# Designing a minibinder against a DUF7344 protein

The target is a DUF7344 domain-containing protein from Natronolimnobius.

Target sequence: METDDIFTLLSNADRRCVLETLYERGPMTVDELATELASTPSGASADVDQHVAVSRAKISLIHQHLPQLADYSVIDYAGPDGSVSLEKIDELEDYLDAGVAQSPLAAMQ

Starting binder sequence: SKEEKKEKIKKILESAKKSFSGLSRFDAVTKTIKELREYFGGIDDLEFYEELYELTKTEIKDGDDFAEKMKKILDKYFLEN

Predicted structure:
């Protein structure tokens, strides 16, 4: 997988959240990932009910994010009723750490 | 061009029709999204994916019905000005 592909995958905040969550916590179900994604600031809105936010997160995972991640062999994804796990952990680790290291936290120092 | 987009969408819909009986609804929709992504690039419109999710829950009689319903969604998001 080329570096440009990895940056494209990580350019979306939701896809980055998925990969970071799987990296930290290990394999998760789609429902568990949707709950995590709905609780991040990128998905939050004062006007959006929590049930709606989780449902929207699940739709985006099922049809947008997880299939795209699986196409690049970054995750193992067997469908909406299965679990999701990282592939290529060693390859992704550097990019996930680099993204954290280049966060606004560094600018605060 | 619009004509090139119409031709590609037509081919994607023919593929969806042929594969429908051999795939679950989820897999048929996922395959169609993959083909769209390969030609059109990333698709960041959540409403598009919401309509496709509703399609997986709709009664679909056969591959022709699937392709017709999918066409209405694709025309809306890829062929309208």
């Amino acid at each position: 997988m080329e570096t440009d592909d990895i940056f494209t995958l990580l350019s979306n905040a939701d896809r980055r959240c998925v990969l970071e969550t799987l990296y930290e916590r290990g394999p998760m179900t789609v429902d568990e990932l949707a709950t995590e994604l709905a609780s991040t600031p990128s998905g939050a809105s004062a006007d959006v009910d929590q049930h709606v936010a989780v449902s929207r997160a699940k739709i985006s995972l099922i049809h947008q994010h997880l299939p795209q991640l699986a196409d690049y062999s970054v995750i193992d994804y067997a469908g909406p009723d299965g679990s999701v796990s990282l592939e290529k952990i060693d390859e992704l680790e550097d990019y996930l750490d680099a993204g954290v290291a280049q966060s606004p936290l560094a600018a605060m120092q | 061009s619009k004509e090139e987009k119409k031709e590609k969408i037509k081919k994607i819909l023919e593929s969806a029709k042929k594969s429908f009986s051999g795939l679950s609804r989820f897999d048929a929709v996922t395959k169609t999204i993959k083909e769209l992504r390969e030609y059109f690039g990333g698709i960041d419109d959540l409403e598009f994916y919401e309509e496709l999710y509703e399609l997986t829950k709709t009664e679909i009689k056969d591959g022709d019905d699937f392709a017709e319903k999918m066409k209405k969604i694709l025309d809306k998001y890829f062929l309208e000005n």

All structures and outcomes here are computed predictions, not measurements, and real binding may differ.

1. The first candidate makes the changes R37→E + Y53→R in the starting binder, our initial template. R37, on helix 2, lies against target Q68 and forms a salt bridge with target D71, while Y53, on helix 3, rests on target I59 and H63. Predicted affinity decreases sharply, and the binder can no longer be placed reliably. An acid facing D71 and the loss of an aromatic ring are both plausible causes, but their effects cannot be separated.

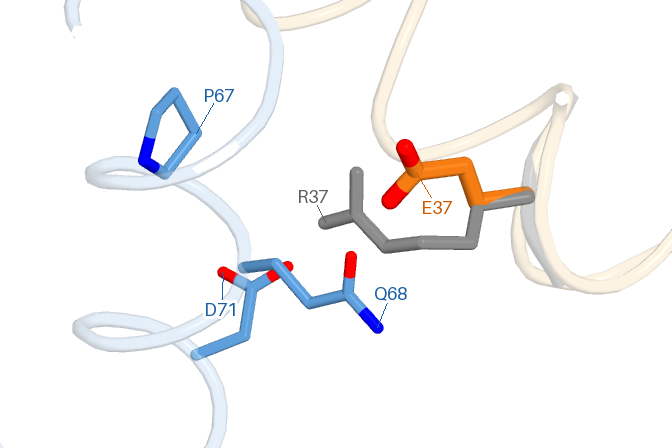
R37→E overlaid on the template's pose near target P67, Q68 and D71, with the old side chain in gray, the new one in orange and target residues in blue. Only one of the repeated predictions is pictured each time, with dashes for its possible hydrogen bonds; a bond that most other predictions lack is treated as absent in the text.

2. F26→L alters a helix 2 residue whose ring sits among target I62, H63, Y77, G79 and P80. The result is a decrease in predicted affinity, so F26 stays. There is no trustworthy pose to inspect, but leucine probably covers this patch less well than a broad, flat ring does.

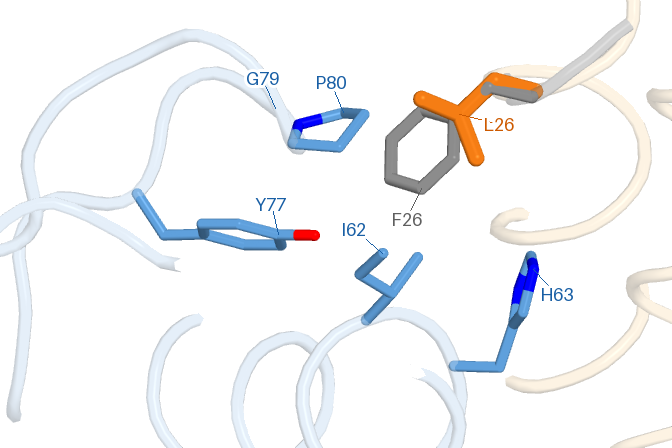
F26→L on the template's pose, among target I62, H63, Y77, G79 and P80.

3. Y53→F removes just the hydroxyl from the binder ring that contacts target I59 and H63. Predicted affinity decreases, the docking becomes uncertain, and the change is dropped. A polar group on this ring may matter, although the template shows no hydrogen bond from Y53 to the target that would explain the loss.

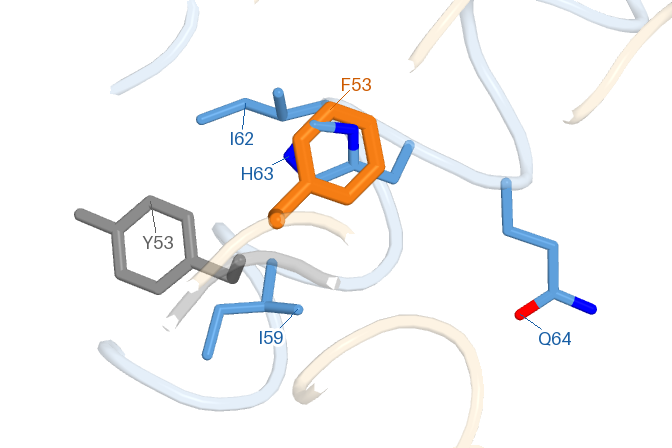
Y53→F superimposed on the template, beside target I59, I62, H63 and Q64.

4. R37→K keeps the positive charge on the binder residue that meets target Q68 and D71. Predicted affinity is about the same, and the template keeps arginine. The binder shifts, with K37 now hydrogen bonding to the backbone of target H63. Binder Y53 also gains a hydrogen bond to H63, binder F26 trades target H63 and P80 for K58, and binder I43 loses its backbone hydrogen bond to target Q64. These gains and losses seem to cancel.

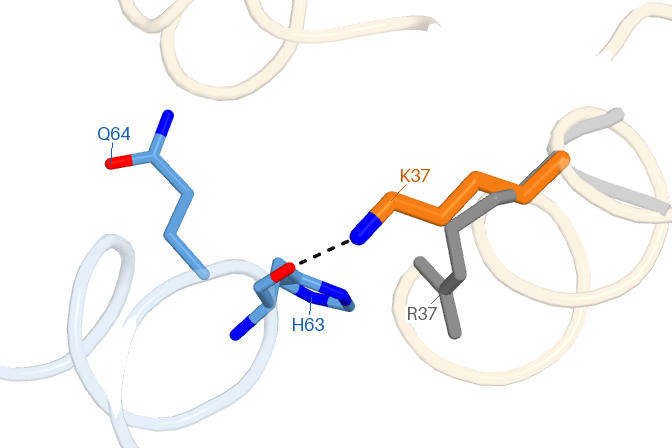
R37→K near target H63 and Q64, with the old binder laid onto the new pose.

5. T30→F puts a large ring on helix 2, where a small threonine touches target P67. This candidate's predicted affinity decreases, and it is set aside. No dependable binding mode emerges, but phenylalanine may be too bulky or rigid for the space between the helices.

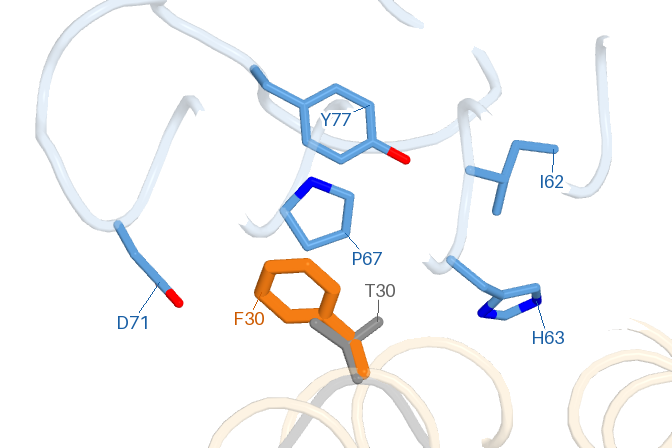
T30→F on the template's pose, with target I62, H63, P67, D71 and Y77.

6. Y49→H + E50→F changes neighbors on helix 3. Y49 lies against target H63 and Q64, and E50 pairs with the charge of target R56 while touching I59. A large decrease in predicted affinity rules the candidate out and leaves its placement unclear. Phenylalanine cannot form the salt bridge and histidine offers less surface than tyrosine, so either or both could be responsible.

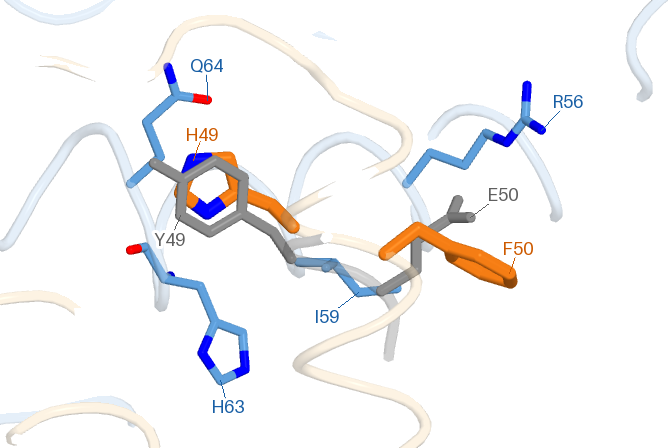
Y49→H + E50→F with target R56, I59, H63 and Q64.

7. D44→N neutralizes a residue in the binder loop between helices 2 and 3, where it hydrogen bonds to target Q64. Predicted affinity holds steady, and D44 remains in the template. Asparagine makes the same bond, which suggests that a short polar side chain is enough here and the charge is dispensable.

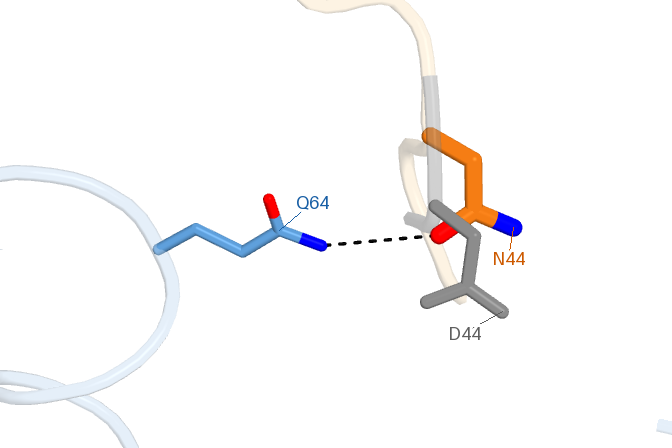
D44→N beside target Q64.

8. F26→Y + D44→A adds a hydroxyl to the binder ring nestled against target I62, H63, Y77, G79 and P80, and trims the loop side chain that bonds to target Q64. Together they decrease predicted affinity, and neither is kept. Without a reliable pose the cause is open: the hydroxyl may fit poorly in a largely nonpolar site, and alanine's side chain cannot hydrogen bond.

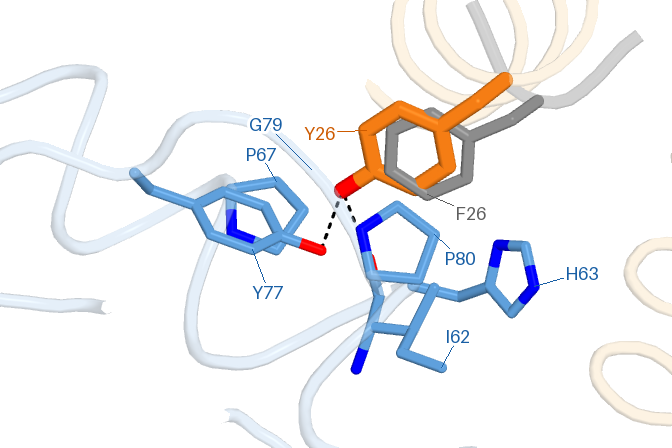
F26→Y among target I62, H63, P67, Y77, G79 and P80.

9. Y49→A strips away the helix 3 ring that lies across target H63 and Q64. Predicted affinity decreases, so the tyrosine stays. The modelled complex is too uncertain to read, but this single change suggests that the ring supplies packing that a methyl group cannot replace.

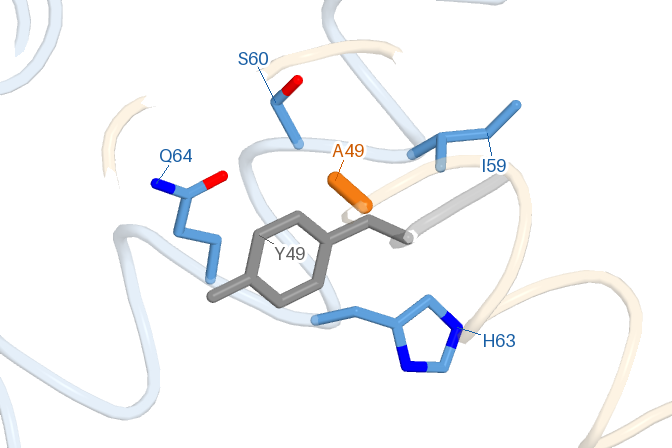
Y49→A near target I59, S60, H63 and Q64.

10. K34→R swaps one basic residue for another on helix 2, where the lysine touches target D71 without forming a salt bridge. Predicted affinity increases, and this candidate becomes the template. R34 keeps the contact and adds a salt bridge to D71. Its longer reach and broad guanidinium group probably engage the carboxylate more readily than lysine's amine does.

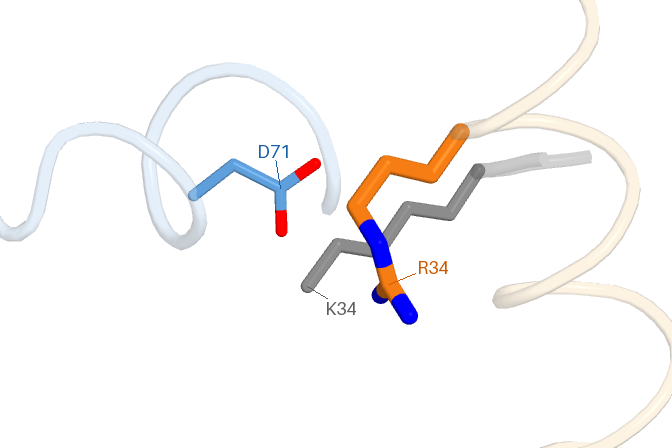
K34→R beside target D71.

11. V29→I + D44→E enlarges both side chains by a carbon. V29, on helix 2, only grazes target H63, and D44 makes its hydrogen bond to target Q64. Predicted affinity decreases, leaving the template as it is. Yet I29 now sits against H63, and E44 hydrogen bonds to target N12 and Q64 and forms a salt bridge with target R15. These contacts do not explain the decrease, and they show that a busier interface need not be predicted to bind more tightly.

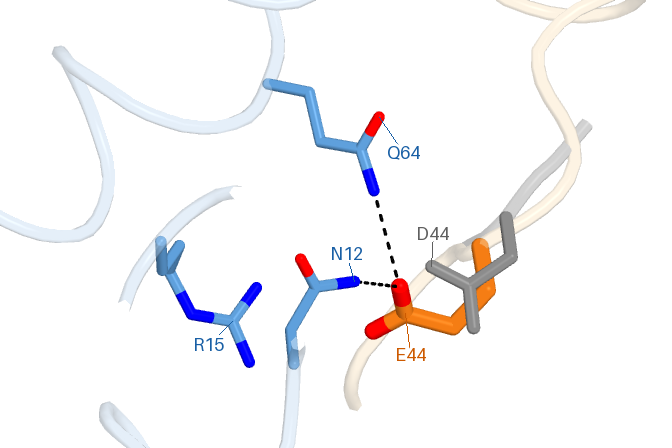
D44→E with target N12, R15 and Q64.

12. T30→Q places a longer polar side chain where the template's threonine now just brushes target P67. The change increases predicted affinity and is carried forward. Q30 lies against target H63 and hydrogen bonds to both its backbone and its side chain, while binder F26 loses contact with target Y77 and binder I33 with target H63. Glutamine probably helps by reaching the target better than threonine, without phenylalanine's rigid bulk.

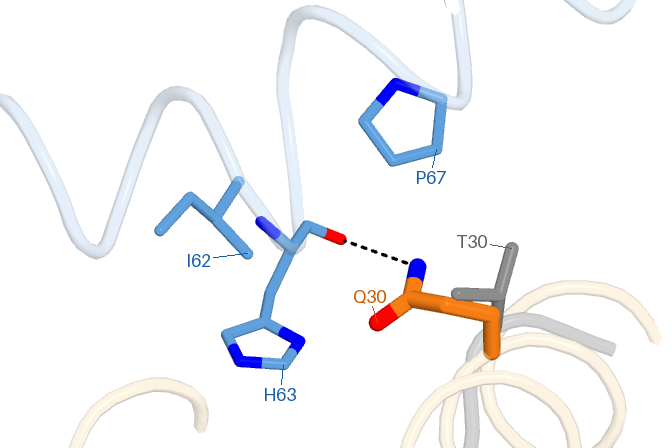
T30→Q near target I62, H63 and P67.

13. E50→R reverses the charge of the helix 3 residue that forms a salt bridge with target R56 and touches target I59. Predicted affinity decreases steeply, no convincing pose remains, and E50 is retained. The likely cause is that attraction to R56 turns into repulsion. That fits candidate 6, which also removes this acid.

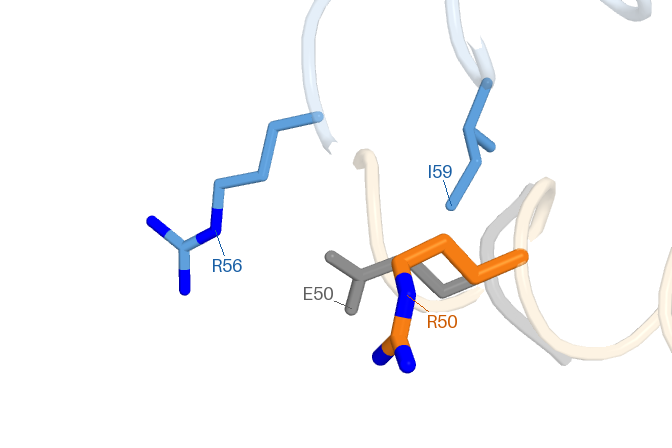
E50→R overlaid on the template's pose, near target R56 and I59.

14. F26→W enlarges the binder ring that currently contacts target I62, H63 and P80. The decrease in predicted affinity is large, and phenylalanine stays. W26 touches the same residues, while binder I33 regains contact with target H63 and binder Q30 loses its bond to the H63 backbone. These modest differences hardly account for so large an effect. Taken with the leucine and tyrosine candidates, the result suggests a site closely matched to phenylalanine's shape.

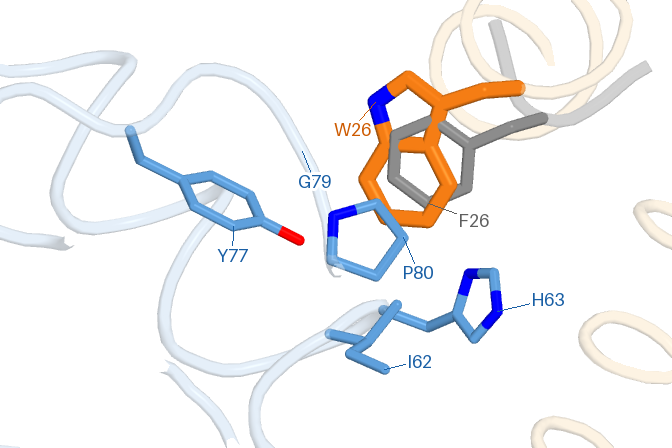
F26→W among target I62, H63, Y77, G79 and P80.

15. L46→I + Y53→H alters helix 3, where L46 leans on target R56 and Y53 on target I59 and H63. Predicted affinity increases, and both changes enter the template. I46 still touches R56, and H53 keeps the old ring's contacts while adding a hydrogen bond to H63. Binder I33 returns to H63, whereas binder Q30 keeps only its side-chain hydrogen bond to that residue. A polar ring at position 53 is an appealing explanation, consistent with Y53→F, but neither change is tested alone.

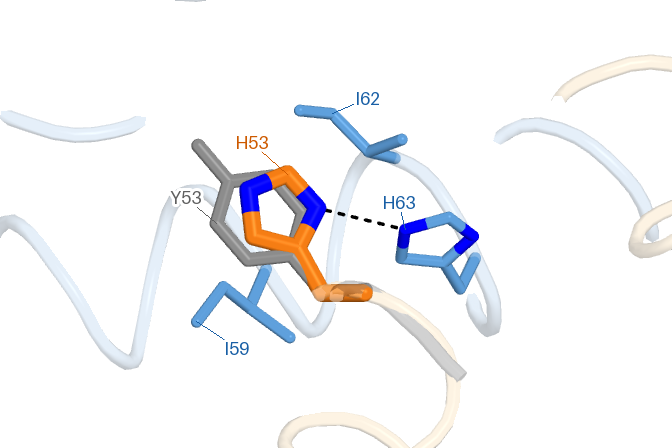
Y53→H beside target I59, I62 and H63.

16. Q30→L replaces the binder amide that hydrogen bonds to target H63 with a nonpolar side chain of similar size. Predicted affinity is essentially unchanged, so Q30 stays. L30 settles against target P67, and binder R34 picks up packing against target D71. In this template, at least, packing can apparently stand in for the hydrogen bond, so size may matter more than polarity at position 30.

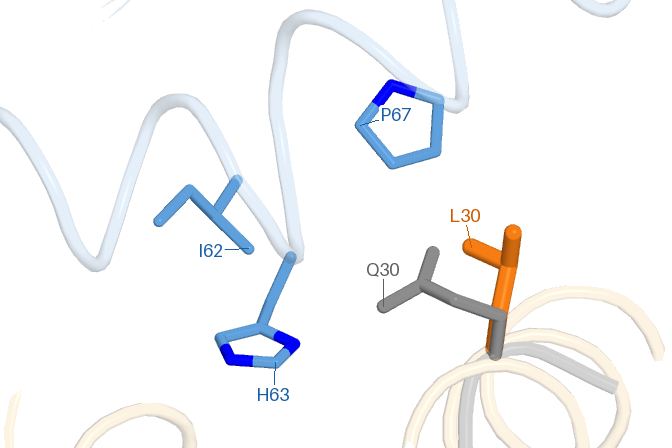
Q30→L near target I62, H63 and P67.

17. I12→V + G42→D changes a residue on helix 1 and another in the loop after helix 2, neither in consistent contact with the target. Predicted affinity increases, and the pair is adopted. V12 still makes no lasting contact, but D42 forms a salt bridge with target R15 and hydrogen bonds to target Q64 and Q68. This polar network is a plausible source of the gain, though an effect of V12 on the binder's fold cannot be excluded.

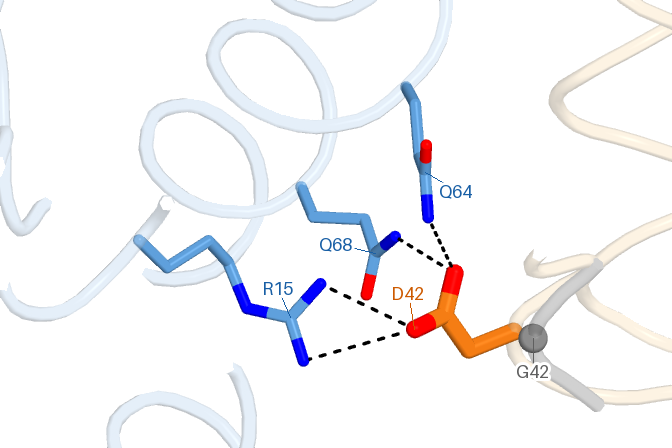
G42→D with target R15, Q64 and Q68.

Candidate 17 is the best design overall. It carries I12→V + T30→Q + K34→R + G42→D + L46→I + Y53→H, its interface is modelled with confidence, and its predicted affinity is far above that of the starting binder.

Final binder sequence: SKEEKKEKIKKVLESAKKSFSGLSRFDAVQKTIRELREYFGDIDDIEFYEELHELTKTEIKDGDDFAEKMKKILDKYFLEN

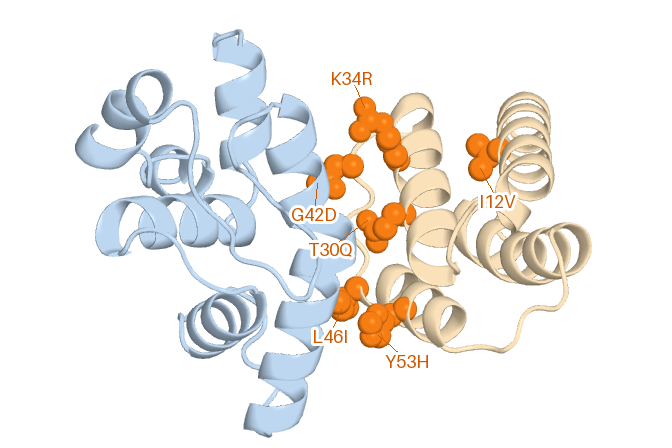
The whole final complex, with the target in pale blue, the binder in pale orange and the side chains that differ from the start as orange spheres.

The predictions favor a binder that surrounds target H63, using F26, Q30 and I33 from helix 2 and Y49 and H53 from helix 3. Position 26 does best with phenylalanine, which also meets target I62 and P80. Position 30 suits a medium-sized side chain, either glutamine or leucine. Position 49 favors its tyrosine, and position 53 appears to prefer a ring with a polar group.

Around that center, the predictions favor complementary charges: binder R34 and R37 facing target D71, binder E50 facing target R56 with binder I46 packed alongside, and binder D42 facing target R15. The loop also holds target Q64, through the backbone of I43 and a short polar side chain, aspartate or asparagine, at position 44.

They argue against shrinking or enlarging binder F26, placing a bulky ring at 30, cutting Y49 back to alanine, using a purely nonpolar ring at 53 and, especially, reversing the charge at 50. An acid at 37 and alanine or glutamate at 44 also look unfavorable, though that evidence comes only from paired changes.